A lone tyrosine sits among methionines, a leucine and polar side chains at the binding site of our target, a J domain-containing protein from Schizophora.

The target sequence: MRRTFAYLRTGFSGLNINGINELTARHVSSVCWNCQKPGKNMICGDCGSLQDVDNNTNYFELLNFPTKFELQASELTQRFRQLQARVHPDKYSNKTTREQTNSADWSSLINKAYKTLAAPVERGQYMLQLEGEQMPQDNSALNTAFLMAMMERNEEVEEADDSKALDQLYAQIVQELADKANKLTAQFETNDLAAVKQTLVEMKYLLSIQNSIKKKQQQLMSNVA

The starting design, a helical minibinder of 63 residues: QTMIEFLERRIERYRRKIEEYKRRKAERGDDDEDEEEDERDAETILSFLLRLLTLLKAEEAQQ

The predicted pose of the binder on its target:
């Protein structure tokens, strides 16, 4: 009632009540660009127009997941495909330039969110970023025992000369990565961000070795006589 | 030989590999996502080898 009453009293047009300006500004920032009705959905509930992208959107919220490290990969892929089907540029080829731009921008953001959340290391790094934390800038958190084990594993990959040996090494790395992902789940649930950072650094090195195995497997398949 | 000597040879191998990736990238007109990933992986492996070398040299110096 104060705002309505003050609005009537302030017929002087040049004077504004701060509450009214703030309320009007919030409505303008949260209105559909096409029909001017209030809303913040990606697709306007009243006119169906695709809204401008919000690059600050939490990736978990965008894909309709709780912000937790543990998630089911099949659910993530299903949600990603459903969301892309609604906004993909192919669907907007005959729409306005603004909607074509919004479609490309939303599709790009959805792809980035999916790629980030689909990979445990990227997901964990993103969750650290949400907490205002960053990965360690150097390898000082890694101890000699871990570094020696990784060096020995890298030598096993370099020395392997058949696909069975490489397949066994690959399976071992997959299991180690799975075990560390389980540790991340527990570490995030207990808010042990120092342990999270340590585990993520270890997983980054394991992934690099895994990629080396895949490259060598491909090379051996190319050389089969 | 010693673990330090072995590590130094592997470090040099990875430095040469990374230089070769960078040279091919400069000569190539296009981005190659597979080769850029390979370069990043080689840099990651190099970084852990360098850390291990530092720790082993520090341990040797204390003896």
């Amino acid at each position: 009632m104060r705002r309505t009453f003050a609005y009537l009293r302030t017929g002087f047009s040049g004077l504004n009540i701060n509450g009214i300006n703030e309320l009007t500004a919030r409505h303008v920032s949260s209105v559909c660009w096409n029909c001017q009705k209030p809303g913040k959905n990606m697709i306007c509930g009243d006119c169906g127009s695709l809204q401008d992208v919000d690059n600050n959107t939490n990736y978990f919220e965008l894909l309709n997941f709780p912000t937790k490290f543990e998630l089911q990969a099949s659910e993530l892929t299903q949600r990603f495909r459903q969301l892309q089907a609604r906004v993909h540029p192919d669907k907007y080829s005959n729409k306005t330039t603004r909607e074509q731009t919004n479609s490309a921008d939303w599709s790009s953001l959805i792809n980035k969110a999916y790629k980030t959340l689909a990979a445990p290391v990227e997901r964990g790094q993103y969750m650290l970023q949400l907490e205002g934390e960053q990965m360690p800038q150097d390898n000082s958190a890694l101890n000699t025992a871990f570094l020696m084990a990784m060096m020995e594993r890298n030598e096993e990959v370099e020395e392997a000369d058949d696909s069975k040996a490489l397949d066994q090494l690959y399976a071992q790395i997959v299991q180690e990565l799975a075990d560390k992902a389980n540790k991340l789940t527990a570490q995030f649930e207990t808010n042990d961000l120092a342990a999270v950072k340590q585990t993520l650094v270890e997983m980054k090195y394991l992934l690099s070795i895994q990629n080396s195995i895949k490259k060598k497997q491909q090379q051996l398949m190319s050389n089969v006589a | 030989q010693t673990m330090i000597e072995f590590l130094e040879r592997r470090i040099e191998r990875y430095r040469r590999k990374i230089e070769e990736y960078k040279r091919r990238k400069a000569e190539r007109g296009d981005d190659d996502e597979d080769e850029e990933e390979d370069e990043r992986d080689a840099e990651t492996i190099l970084s852990f080898l360098l850390r291990l070398l530092t720790l082993l040299k520090a341990e040797e110096a204390q003896q």

All structures and binding effects here, however believable, are computed rather than measured. Residues numbered up to 63 below are the binder's, and those above 100 are the target's. Each round changes the parent sequence, meaning the best design so far.

The binder's Arg13, in helix 1, forms a salt bridge with the target's Glu158, while Arg51, in helix 2, lies against Asn139, Ser140 and Leu147. Do Arg13Asn and Arg51Leu bring about stronger binding? Yes, much stronger binding is predicted, and both are kept. Asn13 makes no lasting contact, and Leu51 meets Asn139, Leu142 and Leu147. Elsewhere, Glu59 gains a hydrogen bond to Thr144 and Ser47 loses its bonds to Asn139. Leucine plausibly suits this greasy patch, though neither change is tested alone.

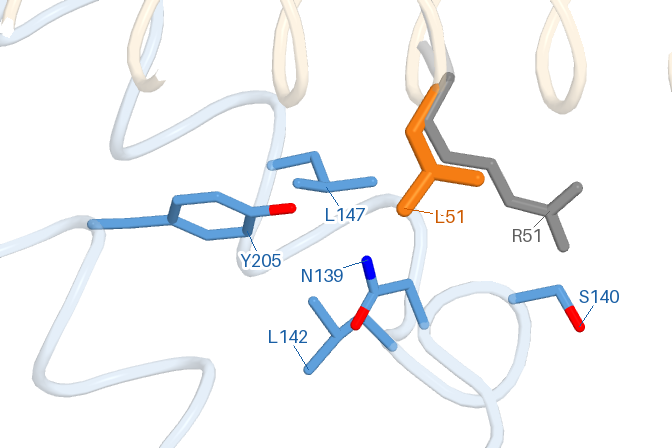
Arg51Leu near Asn139, Leu142 and Leu147, with the old side chain gray, the new one orange and target residues blue. Dashes in these pictures mark polar contacts in a single prediction; only those that persist from model to model count as bonds in the text.

In helix 2, Asp38 pairs with Lys215, and Asp41 hydrogen-bonds to Ser208 and Asn211. Would Asp38Tyr with Asp41Gln be a gain or a loss? A large predicted loss, so the parent sequence stands. Tyr38 rests on Lys215 and bonds to Gln218, while Gln41 merely leans on Asn211. The missing salt bridge, Asp41's lost hydrogen bonds, or both may be responsible.

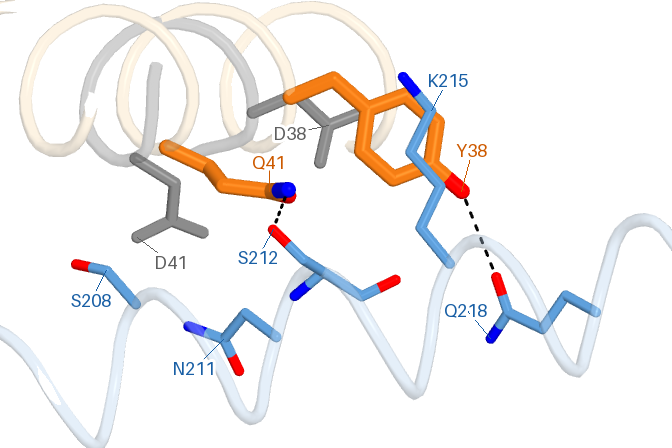
Asp38Tyr and Asp41Gln with the target's Ser208, Asn211, Lys215 and Gln218.

Arg10, in helix 1, pairs with Glu155, and Phe48, in helix 2, touches Met150, Tyr205 and Ile209. If we introduce Arg10Lys and Phe48Leu, should we expect the binder to improve? Yes, improvement is expected, and both carry forward. Lys10 forms salt bridges with Glu155 and Glu158, and Leu48 settles among Leu147, Met150 and Tyr205. Either broader charge pairing or a better nonpolar fit could explain it.

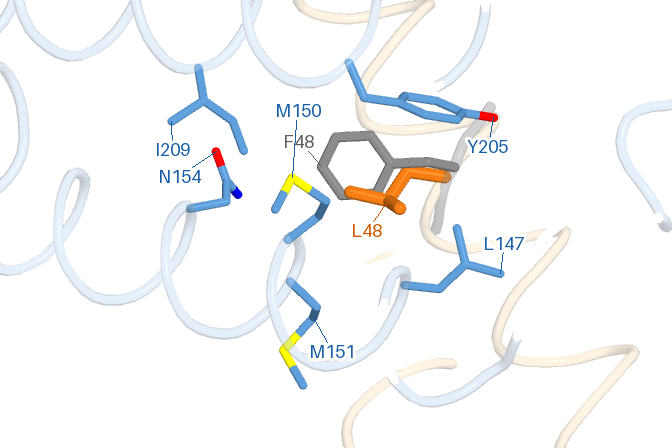
Phe48Leu among the target's Leu147, Met150, Tyr205 and Ile209.

Along helix 2, Ile45 rests on Asn154, and Leu52 on Leu147, Met148 and Met151. Which direction does binding move with Ile45Val and Leu52Gly? Sharply downward in the prediction, and both are dropped. No reliable bound arrangement emerges. Glycine removes a hydrophobic side chain and tends to loosen helices, a likely cause, although the shorter valine may contribute.

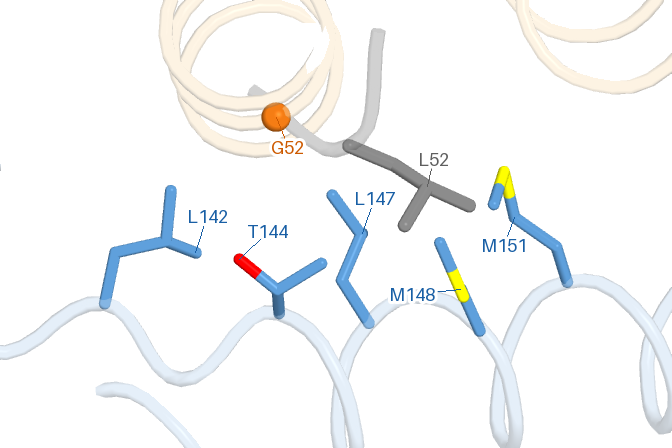
Leu52Gly with the target's Leu147, Met148 and Met151.

Leu48 contacts Leu147, Met150 and Tyr205, and Leu51 now contacts Asn139, Ser140 and Leu147. Do the reversions Leu48Phe and Leu51Arg strengthen binding? No, predicted binding weakens greatly, so the leucines stay. The binder cannot be placed with confidence, leaving no contacts to explain why residues present at the start do so poorly here.

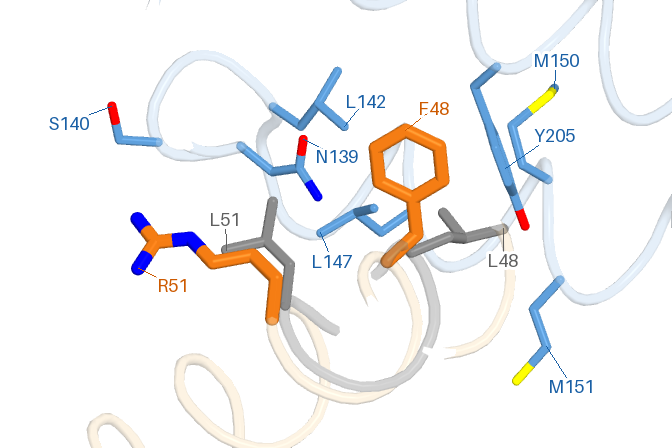
Leu48Phe and Leu51Arg with the target's Asn139, Leu147, Met150 and Tyr205.

Midway along helix 2, Thr44 sits against Tyr205 and Ser208, and Ser47 grazes Tyr205. Would Thr44Phe with Ser47Ile be a gain or a loss? A large computed loss, and neither is kept. Phe44 touches Lys204 and Tyr205 but leaves Ser208, while Ile47 only brushes Asn139 and Tyr205. This stretch may have little room for bulk.

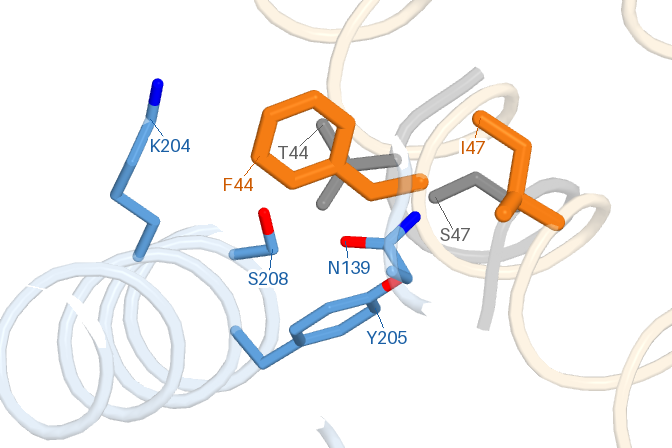
Thr44Phe and Ser47Ile beside the target's Asn139, Lys204, Tyr205 and Ser208.

Late in helix 2, Leu55 touches Thr144, while Leu56 has no stable partner. Should we expect Leu55Tyr and Leu56Tyr to improve the binder? Yes, the prediction improves, and both join the parent sequence. Tyr55 stays on Thr144 and Tyr56 reaches Met148, probably extending the interface, since aromatic rings pack well against methionine.

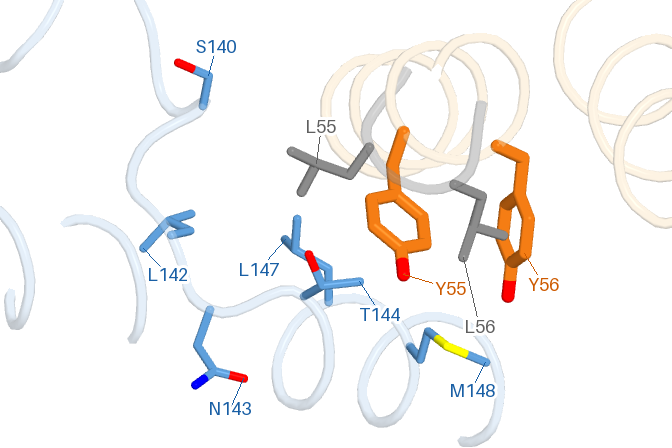
Leu55Tyr and Leu56Tyr near the target's Thr144 and Met148.

Leu51 lies against Asn139, Ser140 and Leu147, and Tyr55 against Thr144. Which way does binding move with Leu51Arg and Tyr55Leu? Downward, as modelled, so the parent sequence remains. Both positions keep their neighbours, Arg51 adds a hydrogen bond to the Ser140 backbone, and Ser47 gains one with Asn139. These contacts do not explain the decline, though placing a charge beside Leu147 may be costly.

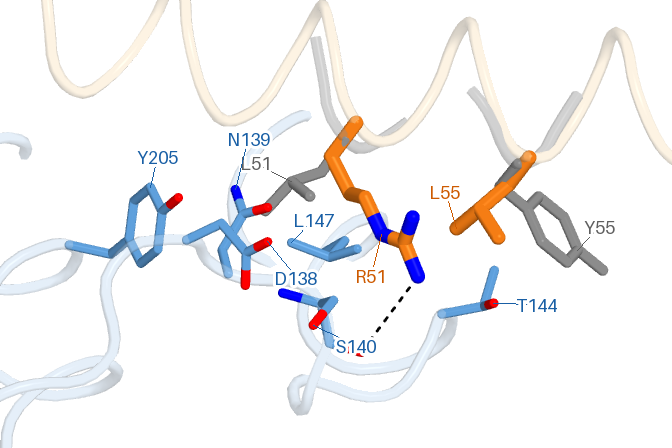
Leu51Arg and Tyr55Leu with the target's Asn139, Ser140, Thr144 and Leu147.

Asp38 still rests on Lys215 in a salt bridge. Does Asp38Ala bring about stronger binding? No, predicted binding roughly matches that of the parent sequence, which is retained. Ala38 hardly reaches Lys215, and Glu37 loses its hydrogen bond to Asn211. The salt bridge seems dispensable, suggesting that the earlier loss with Asp38Tyr and Asp41Gln comes from replacing Asp41 or from the tyrosine's bulk.

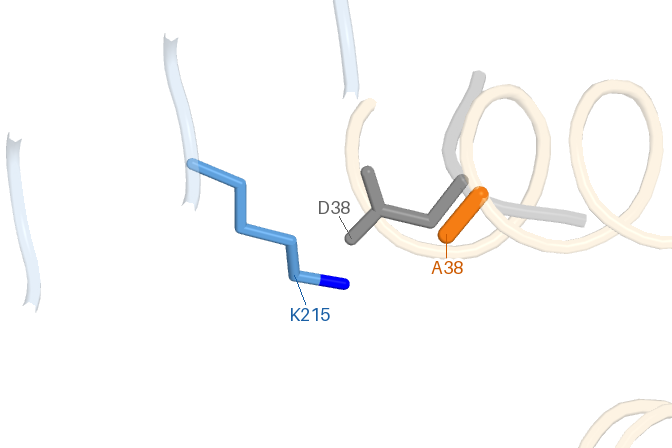
Asp38Ala beside the target's Lys215.

Leu49, in helix 2, touches Met151. Would Leu49Tyr be a gain or a loss? A predicted gain, and it carries forward. Tyr49 keeps the Met151 contact and hydrogen-bonds to Asn154 and Glu155, while Ile45 now meets Ser208. Tyrosine appears to suit this boundary, offering its ring to the methionine and its hydroxyl to the polar neighbours.

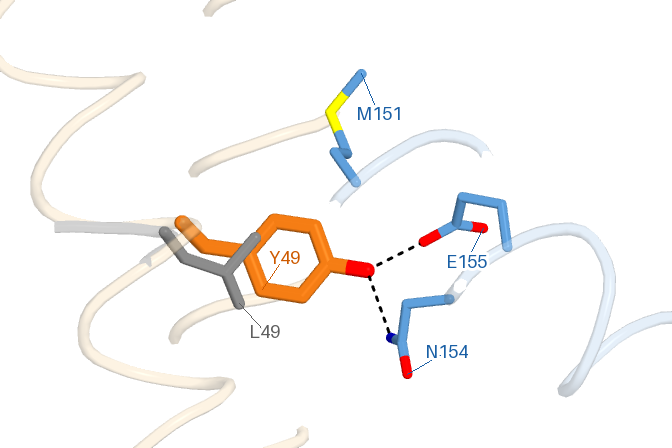
Leu49Tyr with the target's Met151, Asn154 and Glu155.

Ser47 now hydrogen-bonds to Tyr205, while Tyr49 engages Met151, Asn154 and Glu155. If we introduce Ser47Ala and Tyr49Leu, should we expect improvement? No, expect a steep decline, and both are discarded. Ala47 only skims Tyr205, and Leu49 keeps Met151 alone. Losing the hydroxyls and their hydrogen bonds is the likely cost.

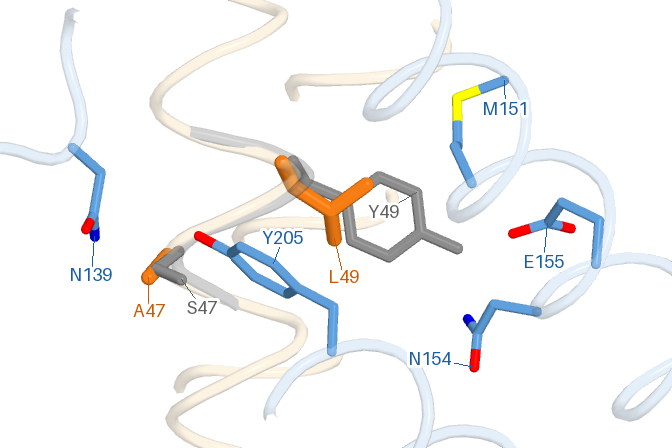
Ser47Ala and Tyr49Leu with the target's Met151, Asn154, Glu155 and Tyr205.

From those same contacts, which direction does binding move with Ser47Val and Tyr49Ser? Far downward by computation, and neither is adopted. No trustworthy complex is available to inspect. Valine's side chain cannot hydrogen-bond to Tyr205, and serine is probably too short to stand in for tyrosine.

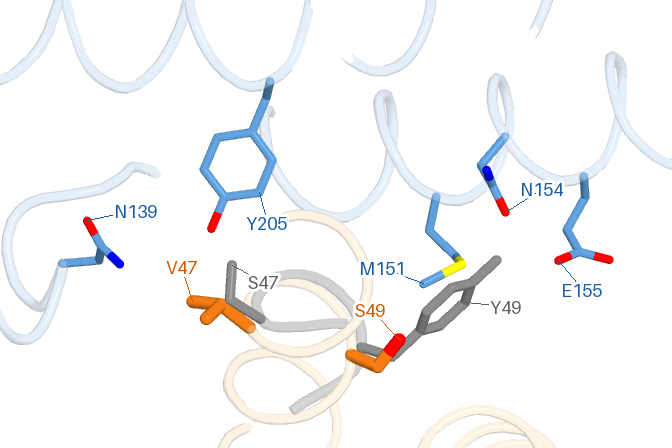
Ser47Val and Tyr49Ser with the target's Met151, Asn154, Glu155 and Tyr205.

Does Tyr49Arg alone, replacing the residue that spans Met151, Asn154 and Glu155, bring about stronger binding? No, modelled binding weakens greatly, and Tyr49 stays. Arg49 forms a salt bridge with Glu155 but gives up Met151 and Asn154. A complementary charge apparently cannot replace combined packing and hydrogen bonding.

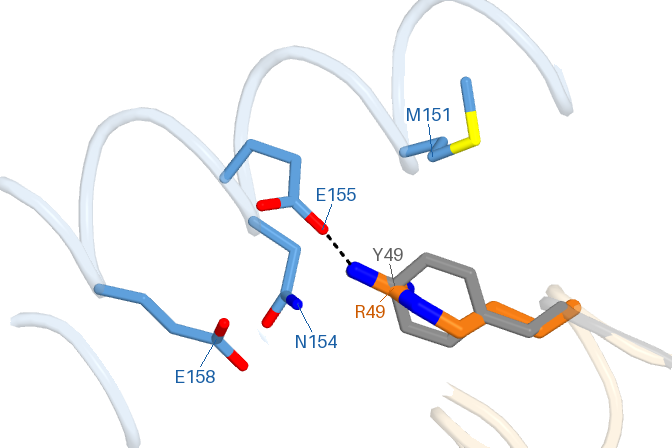
Tyr49Arg near the target's Met151, Asn154, Glu155 and Glu158.

Thr44 touches Tyr205 and Ser208, and Leu48 nestles among Leu147, Met150, Met151 and Tyr205. Would Thr44Lys with Leu48Ser be a gain or a loss? A heavy predicted loss, so both are set aside. Lys44 scarcely meets Tyr205 or Ser208, and Ser48 bonds to Tyr205 but abandons the leucine and methionines. Lost packing at either position could be to blame.

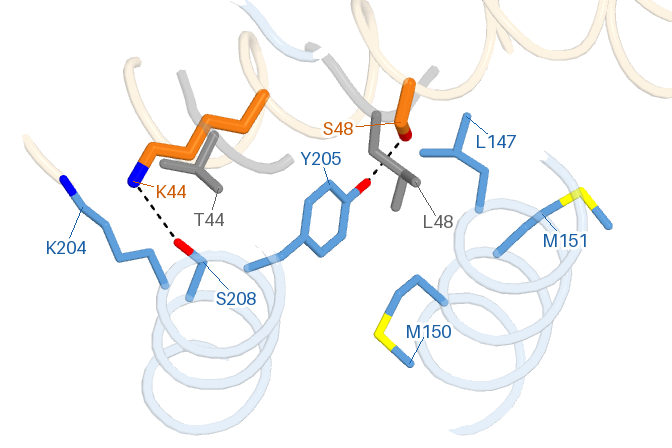
Thr44Lys and Leu48Ser with the target's Leu147, Met150, Met151, Tyr205 and Ser208.

Tyr55 rests on Thr144 and Tyr56 on Met148. Should we expect Tyr55His and Tyr56Phe to improve the binder? No, expect no meaningful difference, and the tyrosines remain. His55 and Phe56 keep the same partners, which suggests that the hydroxyls matter little here.

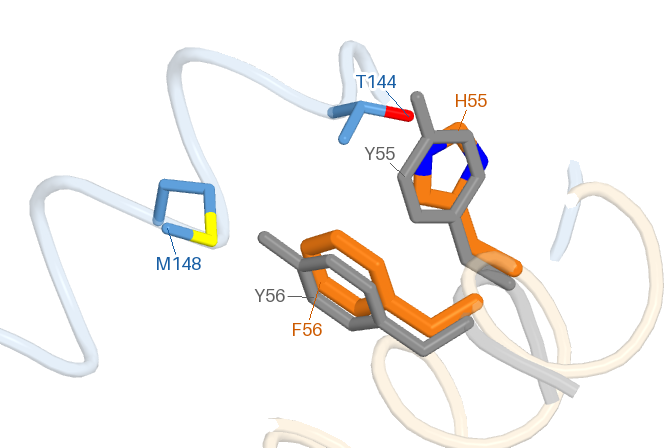
Tyr55His and Tyr56Phe beside the target's Thr144 and Met148.

Neither Glu20 in helix 1 nor Arg40 in helix 2 consistently touches the target. Which way does binding move with Glu20Gly and Arg40Glu? It stays about flat in the prediction, and the parent sequence holds. The new residues make no lasting contact either, which is probably why.

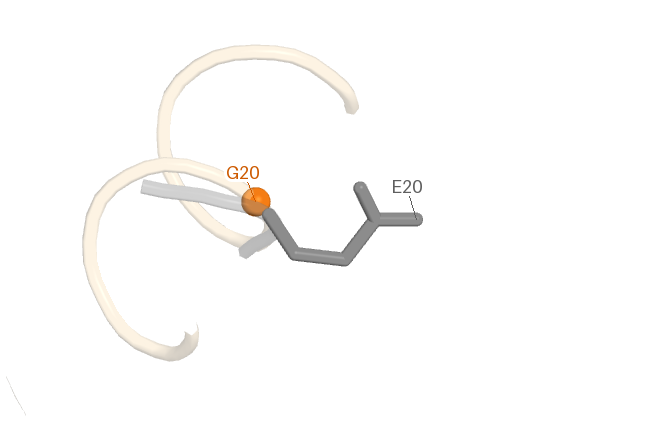
Glu20Gly, with no target residue near enough to draw.

Glu37, in helix 2, hydrogen-bonds to Asn211, while Arg40 remains without a target partner. Do Glu37Gln and Arg40Lys bring about stronger binding? No, computed binding is about level, and neither is kept. Gln37 only grazes Asn211 and Lys40 finds no steady partner, so Glu37's bond seems to contribute little.

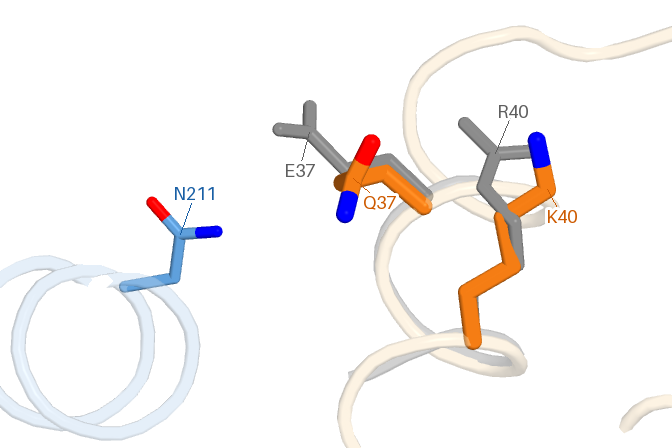
Glu37Gln and Arg40Lys with the target's Asn211.

The best design overall carries Arg10Lys, Arg13Asn, Phe48Leu, Leu49Tyr, Arg51Leu, Leu55Tyr and Leu56Tyr. It is predicted to bind far better than the starting design, with a confidently modelled interface.

Its sequence: QTMIEFLERKIENYRRKIEEYKRRKAERGDDDEDEEEDERDAETILSLYLLLLTYYKAEEAQQ

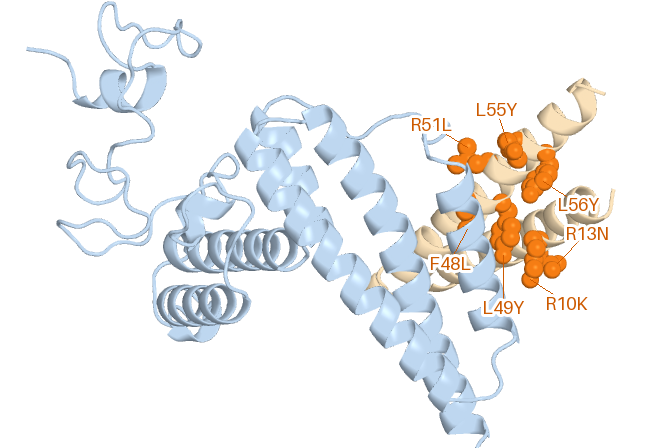
The final complex, with the target pale blue, the binder pale orange and side chains that differ from the start as orange spheres.

Against this target, the predictions favor a binder whose second helix lays leucines at 48, 51 and 52 over the patch around the target's Leu147, Met148, Met150 and Met151. The clearest single preference is tyrosine at 49, which covers Met151 while bonding to Asn154 and Glu155. Evidence from paired changes also favors aromatic rings at 55 and 56, small hydroxyl-bearing residues at 44 and 47 beside Tyr205, aspartate at 41 for Ser208 and Asn211, and lysine at 10 facing Glu155 and Glu158.

Positions 20, 37 and 40 look tolerant, and 38 accepts alanine. The predictions disfavor designs that shrink the central leucines, put long or bulky side chains at 44, or place arginine at 49 or 51, even when it adds a salt bridge or hydrogen bond.